A tryptophan lying beside a long helix is the landmark of this site on a transglycosylase SLT domain-containing protein from a Spirochaetales bacterium. The helix presents charged residues at one end, alanines and a glycine in the middle, and aromatic rings at the other end.

Target sequence: MLGALFLTACSVPEKAGTASSADAVLSLYRTPELKASVLEYFSRLTENRAIAKTILAECDRLNLPPSLAFSLAWNESKFNPLAFNRNPDSVDRGLFQLNSKTFRLSREAVYDLKTNTRHGLAFFKKIYDRTGNIADALAYYNSGIANADSPRLPASTKDYIQHILRDRQALDHGVMAWLFFSQQTMLASR

Starting design, a three-helix minibinder of 65 residues: MKIADKIFFLVLDPYAKNPDDDGKKLLEEAFDLLSKIIKKNDDDDDDDINTVKLYRRILKANLEK

In silico complex, binder last:
Amino acid sequence: MLGALFLTACSVPEKAGTASSADAVLSLYRTPELKASVLEYFSRLTENRAIAKTILAECDRLNLPPSLAFSLAWNESKFNPLAFNRNPDSVDRGLFQLNSKTFRLSREAVYDLKTNTRHGLAFFKKIYDRTGNIADALAYYNSGIANADSPRLPASTKDYIQHILRDRQALDHGVMAWLFFSQQTMLASR
Amino acid sequence: MKIADKIFFLVLDPYAKNPDDDGKKLLEEAFDLLSKIIKKNDDDDDDDINTVKLYRRILKANLEK
Repeated sequence: MLGALFLTACSVPEKAGTASSADAVLSLYRTPELKASVLEYFSRLTENRAIAKTILAECDRLNLPPSLAFSLAWNESKFNPLAFNRNPDSVDRGLFQLNSKTFRLSREAVYDLKTNTRHGLAFFKKIYDRTGNIADALAYYNSGIANADSPRLPASTKDYIQHILRDRQALDHGVMAWLFFSQQTMLASR
Repeated sequence: MKIADKIFFLVLDPYAKNPDDDGKKLLEEAFDLLSKIIKKNDDDDDDDINTVKLYRRILKANLEK
């Protein structure tokens, strides 16, 4: 085995803040022949089919890139729908770590997977629609500062943005590899 | 992080283009290397190590049919 290979395709530039007219993974999910394969990949990734199904359905409804949404869920809770974190004056709860001061949801509702996912992604979508920039929307989601280039942006928020964008790239790469493999196997078995 | 990024991106693309036994072995080797990186950095609320954990999940998802 020769392990030395070029990173020719792995440096996929992501244009932060560009409103996508067509996200590749979302388009593949919307393709009837590929929908089940995309769901299977994200089900394996999350180790929870209900999480994968819920996030994909909400991305479809909101026209959001799935790898971005999965990256956000990973960075907020590591795909744990029961995640809990205490802040000085509030708590963050569930898959998307919904803040108790920002979202007025009952304890039961905030831990309901569909409710948590819908509120988290809708909140992100509203910020994104207002700013037109994914990095600015992430900055606001994490820190309340809707400018990723602000000199007042906390270092922890800069790290948050960078990790989500890098993790999105990795997730995009992984689902594309999954689909190429699945297509090659299907064709070869015929 | 830079090493983990290289391990992940160097391996996954060639596997997708040539999903044969050699490519599968390369993916398995990458999984094991990332596991060693995770183990060495056991103090793990670091966002960098969480990215390495995600890379490993992605490789695992691609290894399982």

All structures and binding effects described here are computed predictions, and none has been measured. Each round modifies the parent sequence, meaning the best design so far.

Round 1 makes Y55D in the binder's third helix, where Tyr55 rests on target Ala170. Computed binding goes down sharply, and the substitution is dropped. The variant has no reliable docked position, so its contacts cannot be read. A likely cause is the exchange of a broad ring for a short, charged side chain over a nonpolar patch.

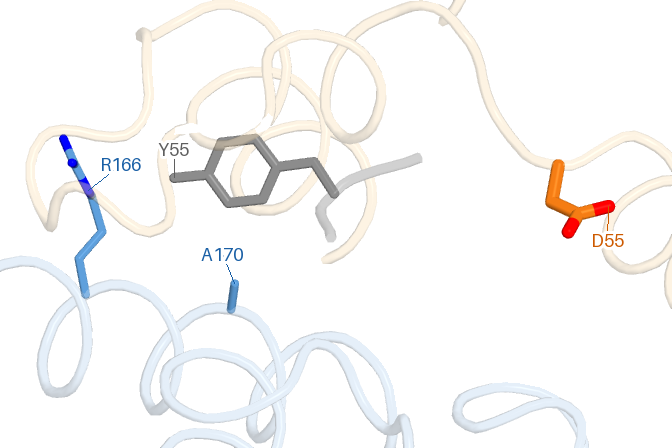
Y55D is overlaid on the parent's pose near target Arg166 and Ala170, with the old side chain gray, the new one orange and target residues blue. Only one of the repeated predictions is pictured each time, with dashes for its possible hydrogen bonds; the discussion ignores those that don't recur across predictions.

Round 2 tries F8L in the first helix, whose Phe8 also lies against target Ala170. Predicted binding is essentially unchanged, and the parent keeps phenylalanine. Leucine reaches the same alanine, which suggests that this contact needs a nonpolar group but not necessarily a ring.

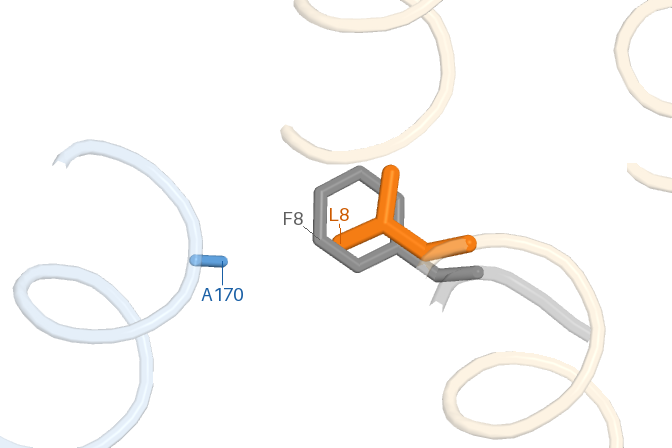
F8L is shown beside target Ala170.

Round 3 tests N62T late in the third helix. Binder Asn62 hydrogen bonds to the backbone of target Gly174 and Trp178 and leans on the latter. Predicted binding is reduced, so asparagine stays. Threonine only grazes target Tyr41, Gly174 and Trp178, and is probably too short either to keep the bonds or to fill the space.

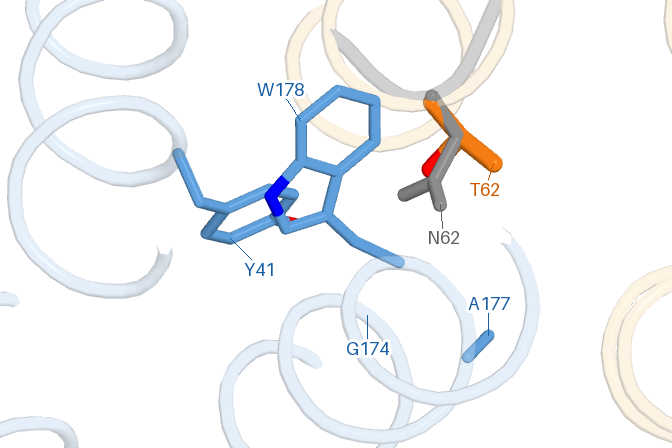
N62T is shown with target Tyr41, Gly174, Ala177 and Trp178.

Round 4 introduces I58H in the same helix, where Ile58 sits on target Ala170 and Leu171. Computed binding goes down steeply, and the parent stands. No dependable complex is predicted. Histidine is flat and polar, and burying its nitrogens against this hydrophobic surface is plausibly costly.

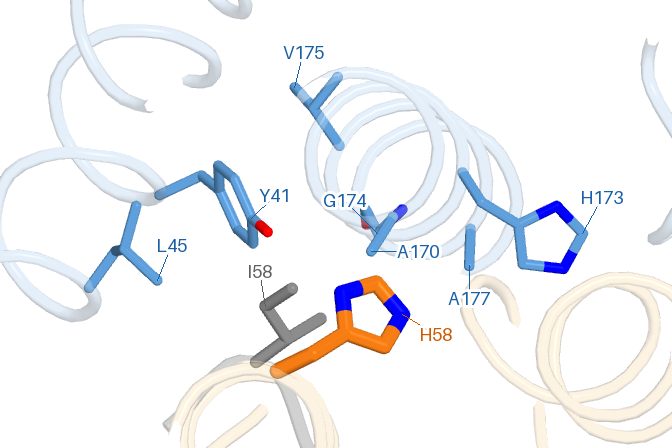
I58H is overlaid on the parent's pose among target residues including Tyr41, Leu45, Ala170 and Gly174.

Round 5 combines D48Y+E64L. Binder Asp48, early in the third helix, hydrogen bonds to target His163 and forms a salt bridge with Arg166, while Glu64 in the binder's tail bonds through its backbone to target Arg44. Predicted binding is greatly reduced, and both are discarded. The variant cannot be placed with confidence. Losing the charge pair is a reasonable suspect, though the two effects cannot be separated.

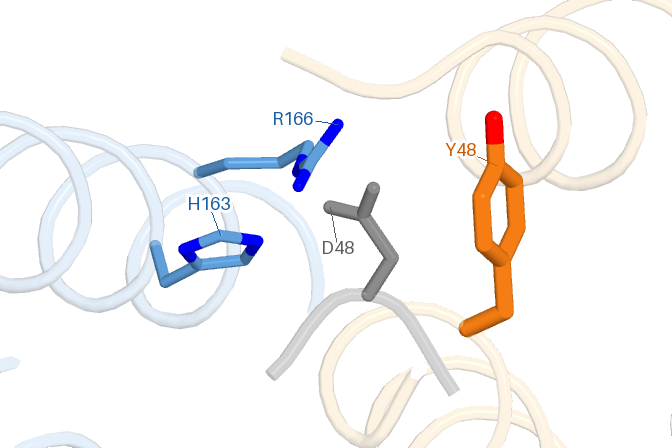
D48Y is overlaid on the parent's pose next to target His163 and Arg166.

Round 6 pairs A16F+D48R. Ala16 in the binder's first helix meets target Ala177, and binder Asp48 holds target His163 and Arg166. Computed binding goes down by a wide margin, and neither is kept. Again no trustworthy arrangement emerges. Phenylalanine may crowd a close approach between helices, the new arginine may repel Arg166, or both.

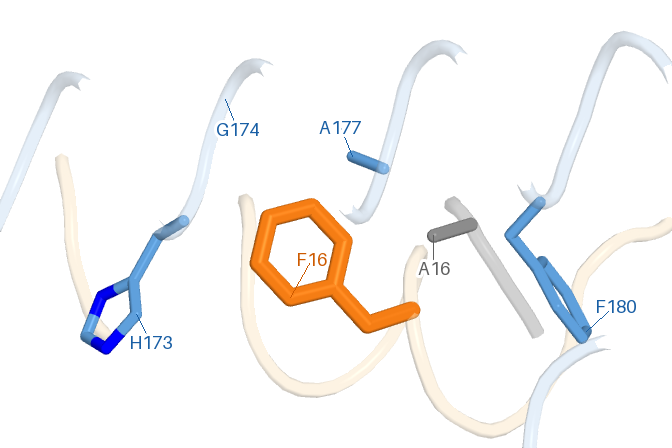
A16F is shown with target His173, Gly174, Ala177 and Phe180.

Round 7 makes M1Y+R57H. The binder's terminal Met1 brushes target Arg166. Its third-helix Arg57 bonds to the backbone of target Leu45, lies against Trp74 and Glu47, and pairs with that glutamate's charge. Predicted binding is reduced, leaving the parent in place. Tyr1 finds no lasting partner, and His57 keeps the Leu45 bond and Trp74 contact but loses Glu47. The missing salt bridge is the likelier cause, although it is not tested alone.

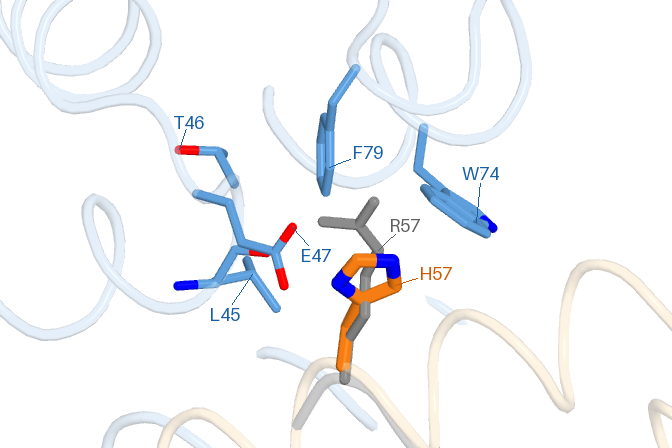
R57H is shown with target Leu45, Thr46, Glu47, Trp74 and Phe79.

Round 8 tries P19G+D48N. Pro19, in the loop after the binder's first helix, touches target Phe181 and Gln184, and binder Asp48 engages target His163 and Arg166. Computed binding goes down heavily, and the pair is set aside. There is no reliable complex to inspect. Asparagine preserves aspartate's shape but removes its charge, and glycine loosens the loop, so either could be responsible.

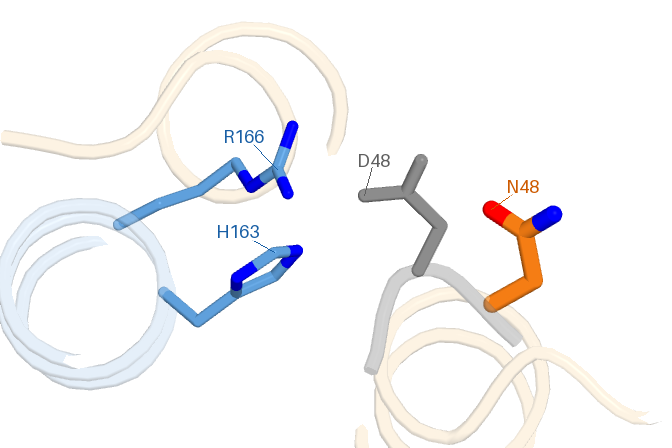
D48N is overlaid on the parent's pose beside target His163 and Arg166.

Round 9 tests K39D in the second helix, where Lys39 has no consistent contact with the target. Predicted binding is improved, and K39D enters the parent sequence. Asp39 makes no consistent contact either, so the contacts do not explain the gain.

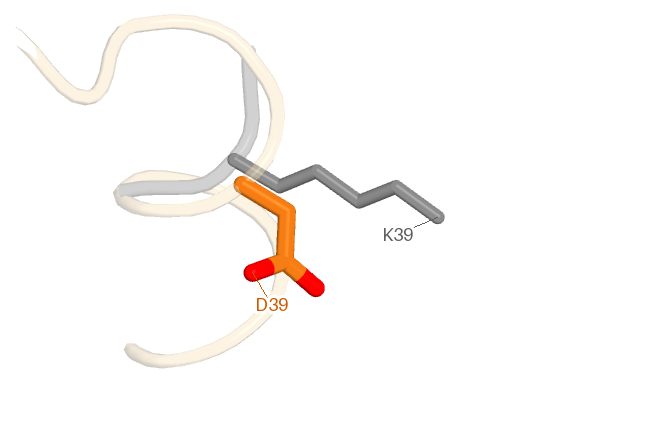
K39D is shown with no target residue near enough to draw.

Round 10 combines Y15L+D48T. In this parent, first-helix Tyr15 only skims target Ala177 and Phe181, while binder Asp48 retains its bonds to target His163 and Arg166. Computed binding goes down, and neither is carried forward. Leu15 settles on Phe181, but Thr48 disengages, and binder Leu12 and Ala16 come away from Ala177. Every variant lacking Asp48 has fared worse, which points to its charge, though each carries a second substitution.

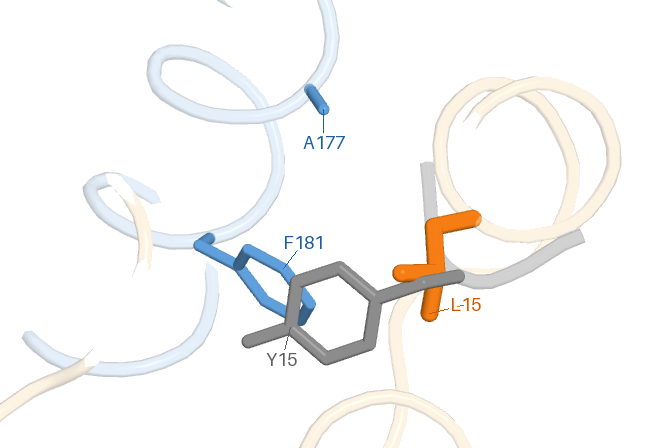
Y15L is shown with target Ala177 and Phe181.

Round 11 introduces A61I in the third helix, where Ala61 touches target Tyr41 and Arg44. Computed binding goes up, and the substitution is kept. Isoleucine holds both contacts and also reaches target Leu45 and Trp178, while binder Arg57 now rests on Leu45. Filling this largely hydrophobic hollow apparently outweighs the loss of links from binder Pro19, Lys60 and Asn62 to target Gln184, Glu47 and Gly174, respectively.

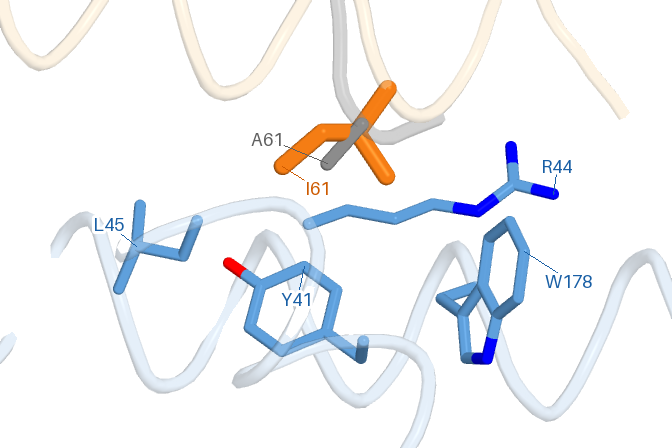
A61I is shown among target Tyr41, Arg44, Leu45 and Trp178.

Round 12 pairs R57Y+K65F. Binder Arg57 bonds to the target's Leu45 backbone and lies on Leu45 and Trp74. The binder's last residue, Lys65, here bonds to the backbone of target Ala177 and Trp178 and touches Trp178 and Phe181. Predicted binding is strongly reduced, and the parent is retained. Tyr57 keeps only Trp74, Phe65 contacts target Trp178, Phe181 and Ser182, and binder Glu64 gains a salt bridge to target Arg44. Both substituted positions give up hydrogen bonds to the target backbone, which the new contacts probably cannot repay.

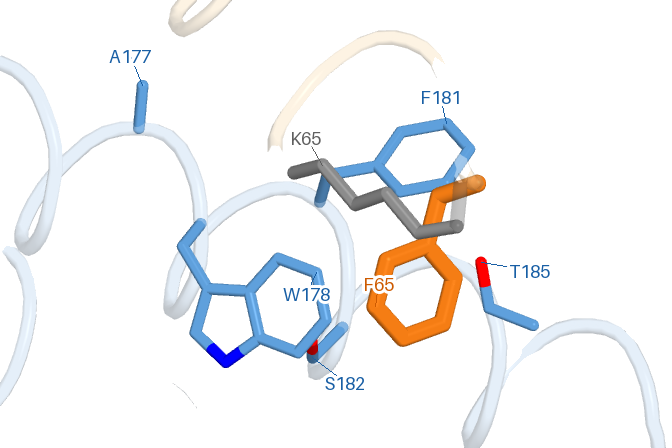
K65F is shown with target Ala177, Trp178, Phe181, Ser182 and Thr185.

Round 13 makes F31Y in the second helix, where Phe31 has no stable target partner. Predicted binding is about unchanged, and phenylalanine stays. Tyrosine likewise stays out of the interface, so its hydroxyl presumably has little to offer.

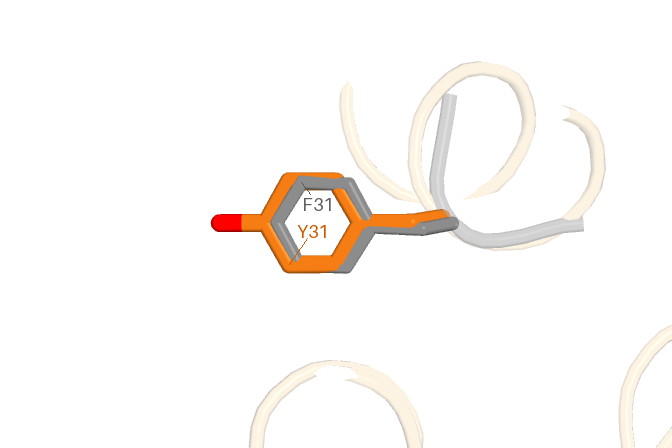
F31Y is shown without target residues, as none lies close enough.

Round 14 tries F9Y+T51S. First-helix Phe9 lies across target Gln169, Ala170 and His173, and third-helix Thr51 touches and hydrogen bonds to target Asp167. Predicted binding is improved, and both join the parent sequence. Tyr9 keeps the ring contacts and adds a bond to the Ala170 backbone. Ser51 bonds to both Asp167 and target Arg166, which loses its salt bridge to binder Asp5. The added hydrogen bonds may explain the gain, but neither substitution can be credited alone.

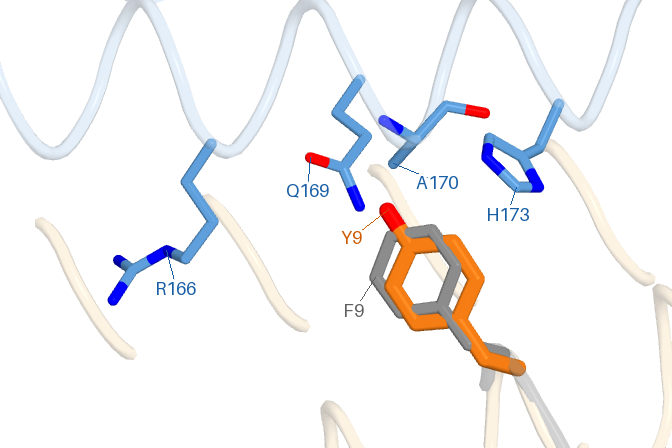
F9Y is shown with target Arg166, Gln169, Ala170 and His173.

Round 15 tests D47G+N62F at opposite ends of the third helix. Binder Asp47 rests against target His163, while binder Asn62 now touches target Ala177 and bonds to the Trp178 backbone. Computed binding goes up, and both are adopted. Gly47 hardly reaches His163, whereas Phe62 spreads over target Ala177, Trp178 and Phe181. Binder Ala16 gains a backbone-to-backbone bond with Phe181, and binder Lys60 regains its salt bridge to target Glu47. Binder Tyr9 loses its packing against target Gln169 and Ala170, as does binder Leu12 against target His173. A large ring at position 62 may replace hydrogen bonding with packing in a way threonine cannot, though the glycine could also contribute.

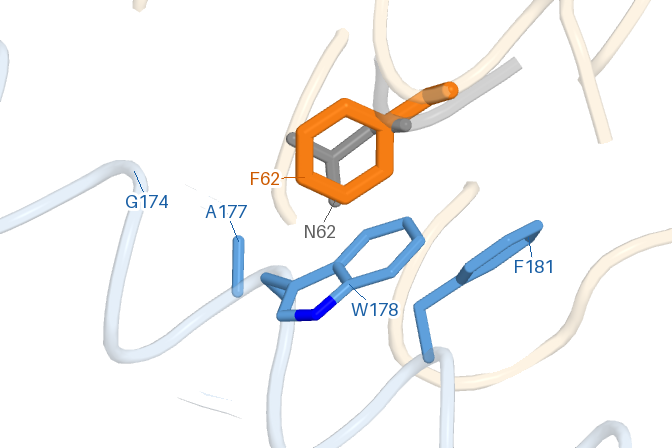
N62F is shown with target Gly174, Ala177, Trp178 and Phe181.

The best design overall carries F9Y+K39D+D47G+T51S+A61I+N62F. Its predicted binding is greatly improved over the start, and its interface is modelled with confidence.

Final sequence: MKIADKIFYLVLDPYAKNPDDDGKKLLEEAFDLLSKIIDKNDDDDDGDINSVKLYRRILKIFLEK

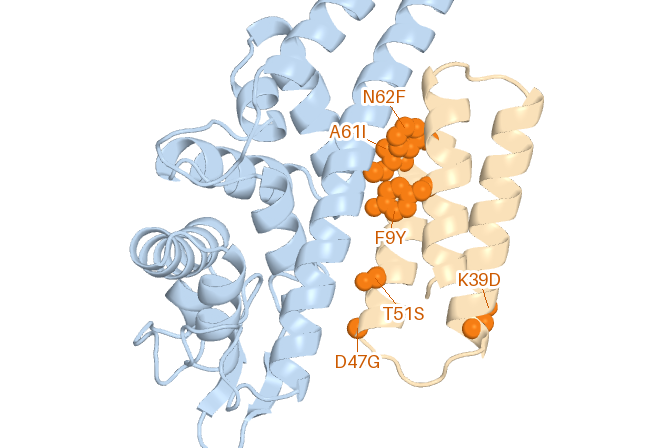
The final complex shows the target in pale blue and the binder in pale orange, with side chains that differ from the start as orange spheres.

The predictions favor a nonpolar core with polar anchors at its edges. Binder Phe8, Leu54, Tyr55 and Ile58 cover the target's Ala170 and Leu171, with Leu54 also meeting target Trp74, and leucine serves about as well at position 8. Toward target Trp178, they favor larger hydrophobic side chains: isoleucine at binder position 61 and, on the evidence of a paired change, phenylalanine at 62. The apparent anchors are an aspartate at 48 for target His163 and Arg166, and an arginine at 57 for target Leu45, Glu47 and Trp74. Tyrosine at 9 and serine at 51, favored as a pair, supply hydrogen bonds to the target's Ala170 backbone and Asp167.

The predictions argue against aspartate at binder position 55, histidine at 58 and a short side chain such as threonine at 62. Less certainly, because the substitutions come in pairs, they discourage replacing Asp48 or Arg57, adding bulk at 16, putting glycine at 19 or exchanging Lys65 for a ring.